Client: A tyrosine sits on a loop of this target, near a pair of histidines and beside a patch of aromatic and aliphatic side chains. What does such a site want from a binder? The protein is Calcyphosine-like a, from Deuterostomia, and the design is a helical minibinder of 63 residues.

Target sequence: MAADALQDLRQQCLSRGAAGIKGLGRMFRSMDDDGSKSLDFQEFVRGLQDYGVSVGRDQAQQIFAMMDKDGSGSINFDEFLEKLRPPMSSARMQVIRQAFQKFDKSGDGVVTVEDLQGVYNSKHHPKYKSGEWTETQVFHSFLDSFDSPHDKDGKVTLEEFVNYYSGVSASVDSDEYFISMMKSAWKL

Starting binder sequence: SRMSEEELEEFLRRIREAADNGDWKLMLRYANRLSPENYRRFIQLMVKEDPEFFMHYLEIIQQ

Predicted structure:
Amino acid sequence: MAADALQDLRQQCLSRGAAGIKGLGRMFRSMDDDGSKSLDFQEFVRGLQDYGVSVGRDQAQQIFAMMDKDGSGSINFDEFLEKLRPPMSSARMQVIRQAFQKFDKSGDGVVTVEDLQGVYNSKHHPKYKSGEWTETQVFHSFLDSFDSPHDKDGKVTLEEFVNYYSGVSASVDSDEYFISMMKSAWKL
Amino acid sequence: SRMSEEELEEFLRRIREAADNGDWKLMLRYANRLSPENYRRFIQLMVKEDPEFFMHYLEIIQQ
């Protein structure tokens, strides 16, 4: 019922690419003029429609009711997006943490542009190869991929890093290929 | 319609060429025209054959 509707919505978002769930999050944030992170049912449906996902009225109502546990008539869309992300195998989670640990040289739980130096390879990035971007611009763009509404200063927490790669993980069918990709990209 | 394995390999070559030439708008145009099924298959092929390029591809499509 609600779990089936949620799974259908998840797959529609992911069919748009690895950042499909993050893209829905950007849609909801654009609707959140007062910074409350709250949506009523009409806003929830509107955001889904504007993003271009197809969810029946009964399905949308089931999902909303599942998230509106206190019956207030509104939901927190960050909590909704967290629920929308697919669960990951422990093997994939381990390699994600391993990669984050390599970036977080100081061990303070935050990755910055300085941490990317010597770890992230900008050489093959299309915009670096074209000359459109410097290496530093590539680094900033990379960190921006992980941004959340409450950390917009180019700092990435483990939570944000995991959330991003949960979306990537859903696009990659095999644990073997996901782990190989992460190890190759970050020289783990 | 479902693309053949050969068609997907050729598509990946075109995406790489567009990226190598710095033509990321063309790269995005190509990718955006795939059906959902072919897009998922393309992603698996890219991850399998060129995981570093896949990481950069992801960074581009998120802008």

Consultant: Every structure and binding outcome here is a computer prediction, with nothing measured. The binder starts with its fourth helix lying between the target's Tyr120 loop and the patch around Met181. Its third helix covers target Val172 and Tyr177. Edited residues are always the binder's, and any residue numbered above 63 is the target's.

Client: The first step is Phe53 to His in the fourth helix and Gln63 to Leu at the tail. Phe53 has no steady partner, while Gln63 hydrogen bonds to Lys127 and touches Trp133. What happens?

Consultant: Predicted binding is much stronger, and this becomes the parent sequence, on which new edits are made. His53 rests against His124, whereas Leu63 only grazes Lys127. Binder Met27 also picks up Pro126. The new histidine contact may help, but the edits are not separated.

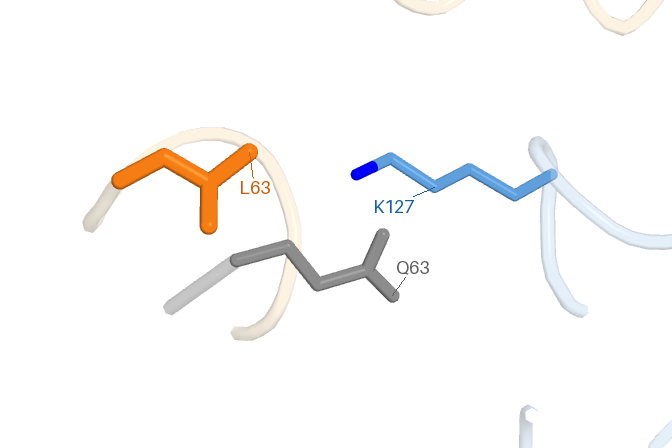
Gln63 to Leu near target Lys127, with the old side chain gray, the new one orange and target residues blue. In every panel, a dashed line is a polar contact in that particular model; the text counts only contacts that most of the models share.

Client: What about Ala19 to Leu, Asp20 to Met and Glu59 to Gln? In the first helix, Ala19 brushes Pro126 and Lys129, and Asp20 forms a salt bridge with Lys129. In the fourth, Glu59 hydrogen bonds to Tyr120.

Consultant: The set is predicted to impair binding severely, so the parent sequence stays. No reliable bound arrangement emerges. A neutral amide may accept the tyrosine's hydrogen bond less well than a carboxylate, though the other edits could contribute.

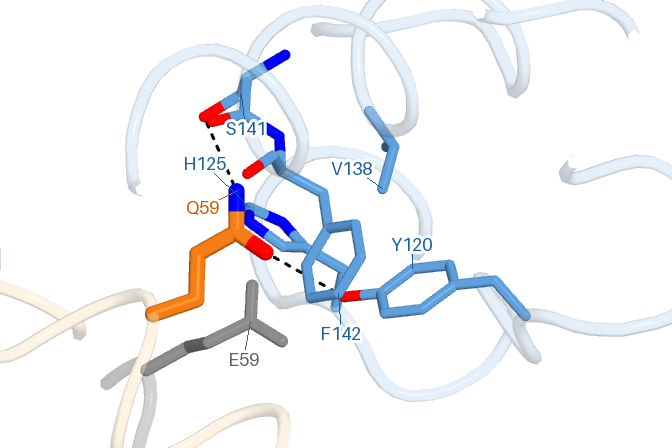
Glu59 to Gln, with target Tyr120, His125 and Phe142.

Client: And His53 to Ile with Glu59 to Met? The old residues meet His124 and Tyr120, respectively.

Consultant: Predicted binding is far weaker, and neither edit is kept. The binder's placement is uncertain. Two polar side chains become hydrophobic, which plausibly suits the loop's hydroxyl and imidazole groups poorly.

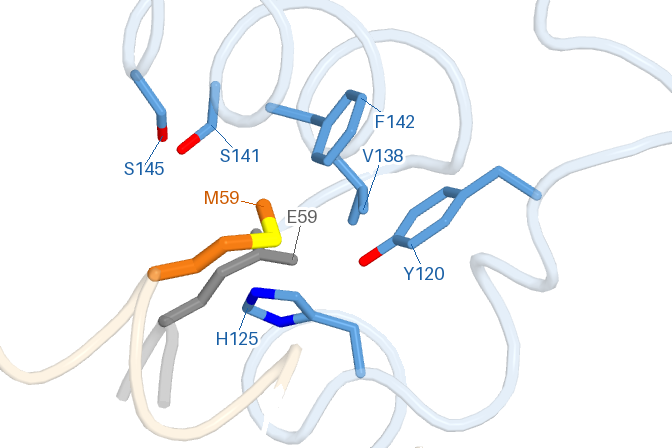
Glu59 to Met beside target Tyr120, His125 and Phe142.

Client: Next come Arg40 to Asp and Met55 to Leu. Arg40, in the third helix, pairs with Asp173. Met55, in the fourth, nestles among Tyr164, Tyr165, Val168, Met181 and Trp186.

Consultant: This step is predicted to impair binding greatly and is dropped. There is no dependable complex to inspect, but Asp40 would put a negative charge opposite another, and branched leucine may fit the aromatic pocket less well than flexible methionine.

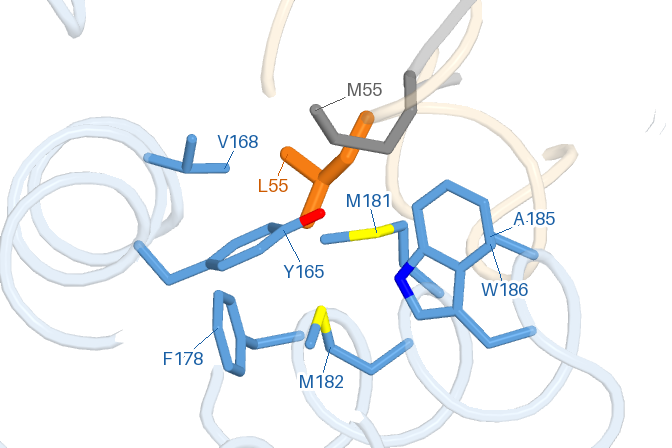
Met55 to Leu, overlaid on the parent's pose, with target Tyr165, Met181 and Trp186.

Client: How do His56 to Gln and Leu58 to Ile fare? Both are in the fourth helix. His56 touches Tyr120, His124 and His125 and hydrogen bonds to the Asn121 backbone, while Leu58 leans on Val168.

Consultant: They are predicted to improve binding, and both join the parent sequence. Gln56 retains the histidine's contacts and adds a hydrogen bond to Tyr120, and Ile58 stays on Val168. The backbone of binder Glu52 now bonds to His124, and Glu59 settles against His125 and Phe142. A better polar fit along the loop is a likely explanation.

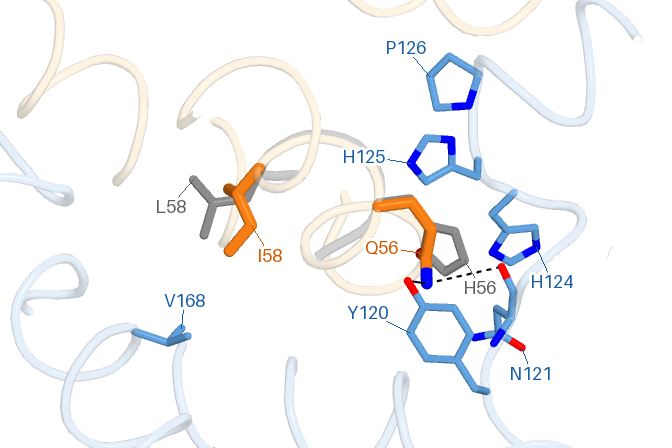
His56 to Gln and Leu58 to Ile, with target Tyr120, Asn121, His124 and Val168.

Client: Consider Pro36 to Ala, Val47 to Tyr and Glu59 to Ser. In the third helix, Pro36 skims target Ser15, and Val47 sits among Val172, Tyr177 and Met181. Glu59 now hydrogen bonds to Tyr120 and His125.

Consultant: Predicted binding is much weaker, leaving the parent sequence unchanged. The binder finds no convincing position. Serine is probably too short to replace glutamate, and tyrosine may crowd the valine's niche.

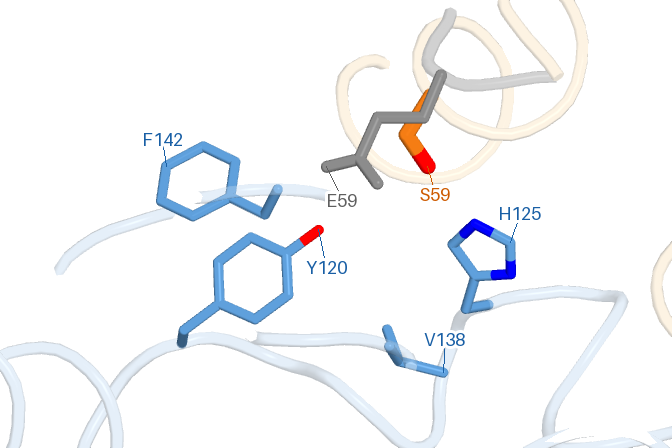
Glu59 to Ser, overlaid on the parent's pose, with target Tyr120, His125 and Phe142.

Client: What of Lys48 to Trp and Gln62 to Tyr? Lys48 lies along Tyr177, and Gln62, in the tail, makes glancing contact with the target's Ala19 and Arg26.

Consultant: The pair is predicted to impair binding sharply and is set aside. Without a trustworthy structure, the contacts cannot say why, although either bulky ring might be hard to accommodate.

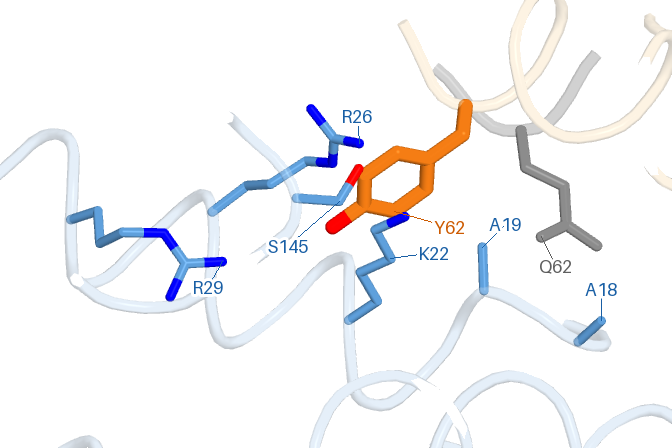
Gln62 to Tyr, overlaid on the parent's pose, with target Ala19, Lys22 and Arg26.

Client: Then Val47 to Tyr with Lys48 to Ile? Both old residues touch Tyr177, and Val47 also meets Val172 and Met181.

Consultant: Far weaker binding is predicted, so these are not carried forward. The docking is unresolved. Tyr47 has now appeared in two setbacks, suggesting limited room, but so has a replacement of Lys48.

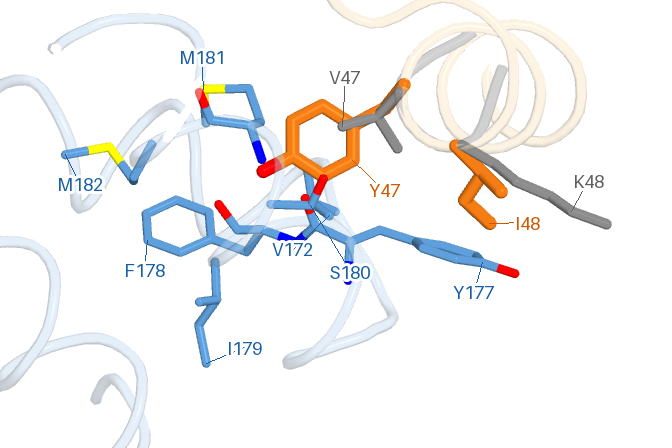
Val47 to Tyr and Lys48 to Ile, overlaid on the parent's pose, with target Val172, Tyr177 and Met181.

Client: Take His53 to Phe and Ile60 to Pro. His53 contacts His124, while Ile60, late in the fourth helix, covers His125, Pro126 and Lys127.

Consultant: Together they are predicted to impair binding heavily, and the parent sequence stands. No clear binding mode appears. Proline lacks the backbone NH that a helix uses, so it may distort the turn holding Glu59. Restoring Phe53 may also forfeit the His124 contact.

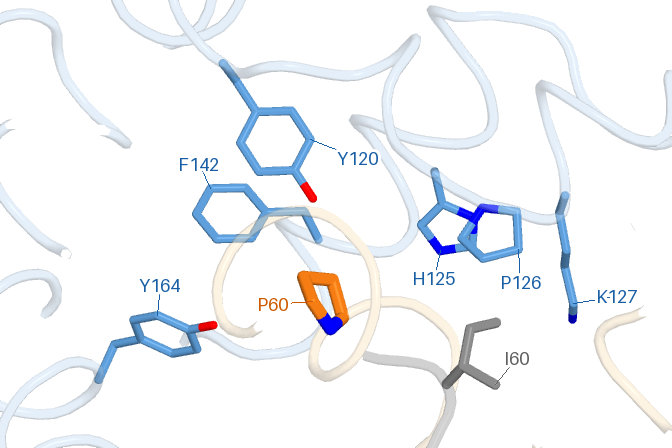
Ile60 to Pro, overlaid on the parent's pose, with target His125, Pro126 and Lys127.

Client: How about Asp20 to Pro, Met27 to Gly and Gln56 to Met? Asp20 pairs with Lys129, Met27 in the second helix touches Pro126, and Gln56 bonds to Tyr120 and Asn121.

Consultant: Predicted binding is much weaker, and all three are discarded. The complex cannot be modelled with confidence. Proline and glycine can destabilize helices, and methionine cannot reproduce the amide's hydrogen bonds, so several causes are plausible.

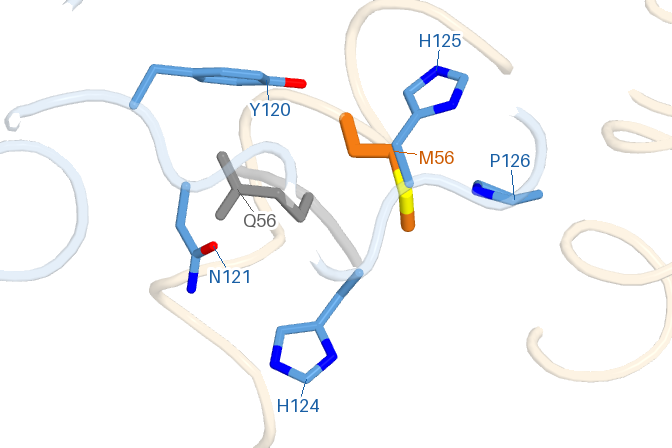
Gln56 to Met beside target Tyr120, Asn121 and His124.

Client: Now His53 to Leu and Glu59 to Asp. His53 adjoins His124, while Glu59 bonds to Tyr120 and His125 and touches Phe142.

Consultant: These are predicted to impair binding greatly and are not retained. Leu53 has no steady partner. Asp59 still bonds to Tyr120 but loses the His125 hydrogen bond and the Phe142 contact. Since the charge is conserved, reach may matter, though losing His53 could count as much.

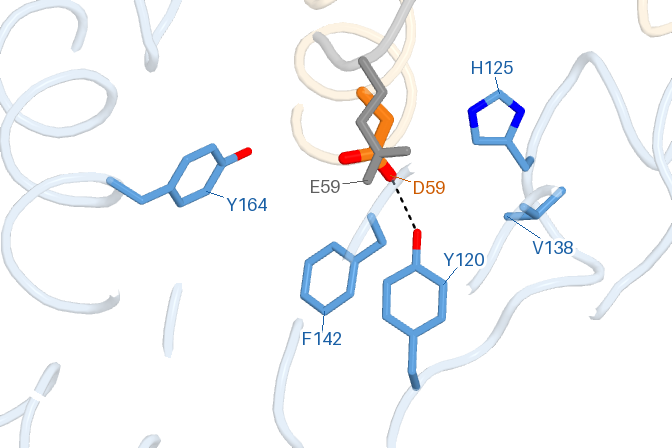
Glu59 to Asp, with target Tyr120, His125 and Phe142.

Client: What follows from Ala19 to Ser, Asp20 to Leu and Met55 to Gln? Ala19 brushes Pro126 and Lys129, Asp20 has its salt bridge to Lys129, and Met55 contacts Tyr164, Tyr165 and Met181.

Consultant: Stronger binding is predicted, and all three enter the parent sequence. Gln55 hydrogen bonds to Tyr164 and Tyr165 while lying against Phe142 and Trp186. The Ser19 backbone bonds to Lys129, which Leu20 scarcely reaches, so the salt bridge is dispensable in this combination. Gln56 loses its bond to Asn121. I infer that the aromatic pocket welcomes an amide able to pair with its tyrosines, but no edit earns sole credit.

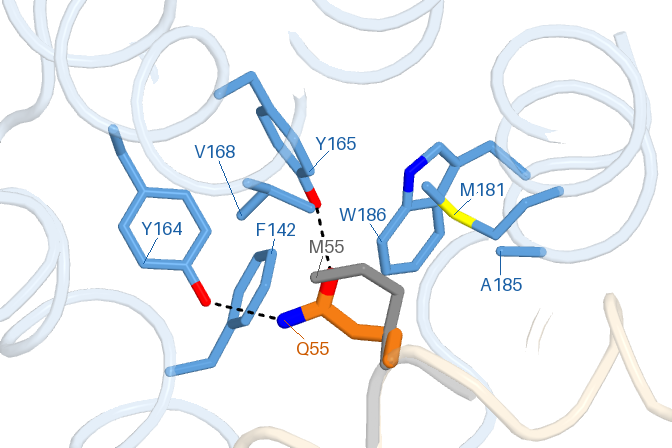
Met55 to Gln among target Phe142, Tyr164, Tyr165 and Trp186.

Client: And Val47 to Ala with Glu52 to Phe? Val47 touches Val172, Tyr177 and Met181, and Glu52 sits against His124.

Consultant: Predicted binding is far weaker, so the parent sequence holds. Ala47 reaches only Val172, while Phe52 keeps His124 without adding a partner. Alanine probably underfills the hydrophobic niche that tyrosine may overfill.

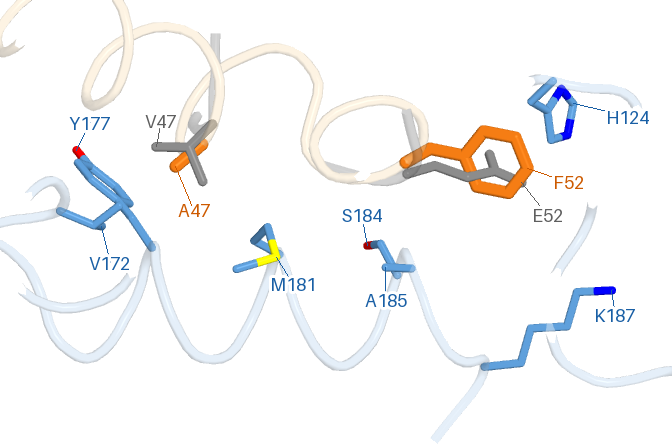
Glu52 to Phe and Val47 to Ala, with target His124, Val172, Tyr177 and Met181.

Client: Consider Gly22 to Asp and Ile60 to Val. Gly22, in a binder loop, lightly touches Pro126, Lys129 and Ser130. Ile60 spans His125, Pro126 and Lys127.

Consultant: The step is predicted to impair binding severely and is dropped. Asp22 gains a salt bridge to Lys129, but Val60 retains only Pro126, and binder Ser19 and Met27 lose their holds on the target loop. The shorter side chain may cover too little, or replacing glycine may strain the binder's turn.

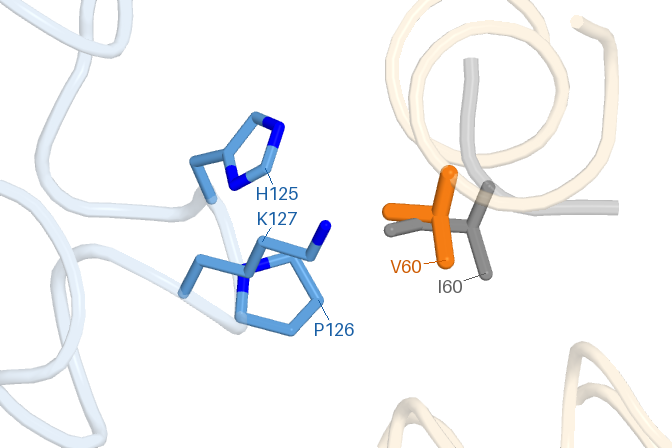
Ile60 to Val beside target His125, Pro126 and Lys127.

Client: What about Ser19 to Ala and Gln56 to Tyr? The Ser19 backbone bonds to Lys129, while Gln56 bonds to Tyr120 and touches His124 and His125.

Consultant: Predicted binding is essentially unchanged, and the parent sequence is kept. Ala19 loses the hydrogen bond. Tyr56 lies against Tyr120, Asn121 and His124, trading the Tyr120 hydrogen bond for one to the Asn121 backbone. The gains and losses may cancel.

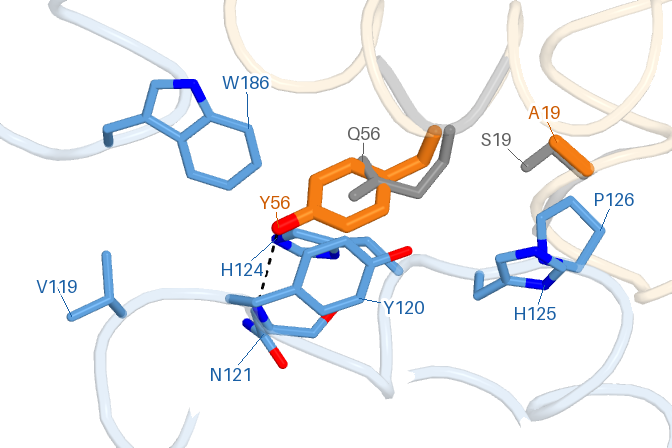
Gln56 to Tyr and Ser19 to Ala, with target Tyr120, Asn121, His124 and Pro126.

Client: Next are Leu20 to Glu, His53 to Leu and Gln55 to Leu. Leu20 grazes Lys129, His53 meets His124, and Gln55 bonds to Tyr164 and Tyr165.

Consultant: They are predicted to impair binding by a wide margin, and none is kept. Glu20 hardly engages Lys129, and Leu53 leaves His124. Leu55 touches Met181 and Ala185 instead of the tyrosines, and Gln56 loses its Tyr120 bond. The missing polar contacts are a likely cause.

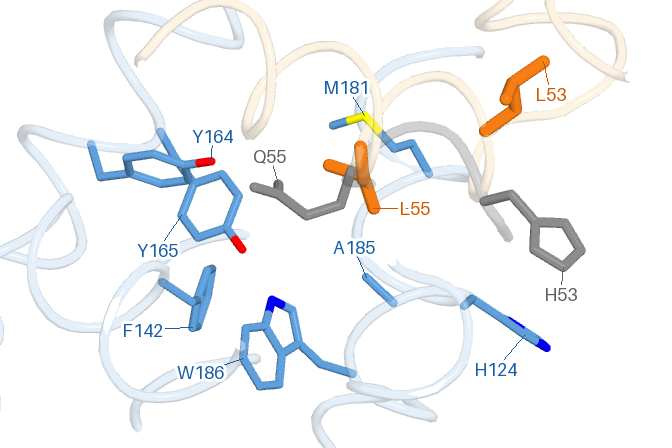
Gln55 to Leu and His53 to Leu, with target His124, Tyr164, Tyr165 and Met181.

Client: How do Lys48 to Ser, Gln55 to Glu and Glu59 to Gln fare? Lys48 rests on Tyr177, Gln55 bonds to the pocket tyrosines, and Glu59 bonds to Tyr120.

Consultant: Predicted binding is much weaker, and the parent sequence remains. No credible placement is found. Exchanging the amide and the acid may bury a charge among aromatic rings while weakening the Tyr120 bond, and serine offers Tyr177 little surface.

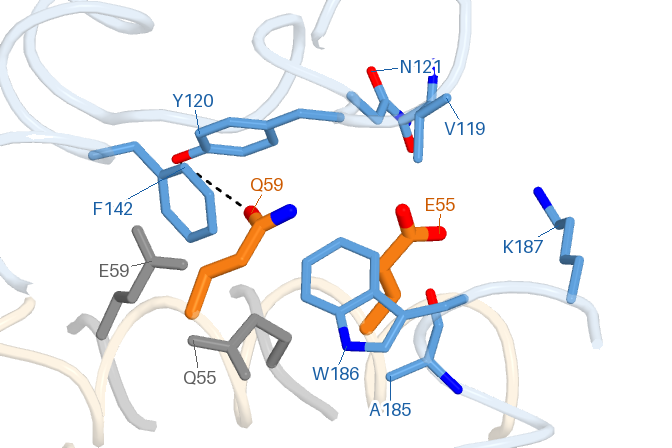
Gln55 to Glu and Glu59 to Gln, with target Tyr120, Phe142 and Trp186.

Client: Which design is best overall?

Consultant: It carries Ala19 to Ser, Asp20 to Leu, Phe53 to His, Met55 to Gln, His56 to Gln, Leu58 to Ile and Gln63 to Leu. Its predicted binding is far stronger than the starting design's, and its interface is modelled with confidence.

Its sequence is: SRMSEEELEEFLRRIREASLNGDWKLMLRYANRLSPENYRRFIQLMVKEDPEHFQQYIEIIQL

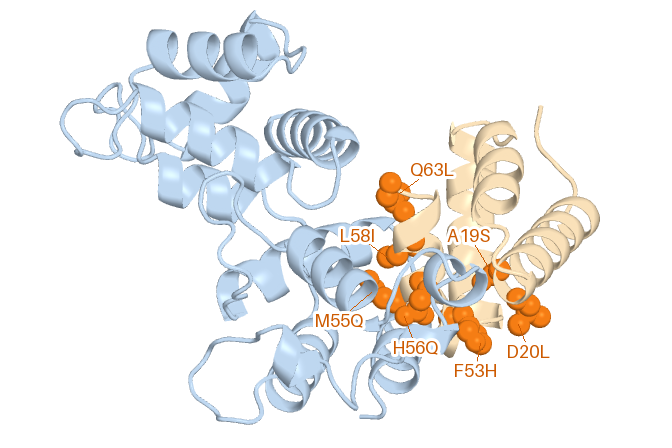
The whole final complex, with the target pale blue, the binder pale orange and side chains that differ from the start as orange spheres.

Client: So what does this target want?

Consultant: The predictions favor a fourth helix that offers polar groups to aromatic residues: His53 against His124, a neutral amide at 55 for Tyr164 and Tyr165, and Gln56 and a full-length Glu59 for Tyr120. Tyrosine also appears tolerable at 56. Around these, they favor fitted hydrophobic contacts, with Val47 in the Val172, Tyr177 and Met181 niche, Phe54 on Met181, Ile58 on Val168 and Ile60 across His125 to Lys127. At the edges, binder Arg40 and Gln44 engage Asp173, Lys48 lies along Tyr177, and Trp24 and Met27 meet Lys127 and Pro126.

Because the edits come in groups, each preference is an inference. With that caution, the predictions favor leaving His53, Glu59 and Lys48 in place. They also favor avoiding leucine or an acid at 55, a much larger or smaller residue at 47, a shorter one at 60, a negative charge facing Asp173, and proline or glycine substitutions within the helices.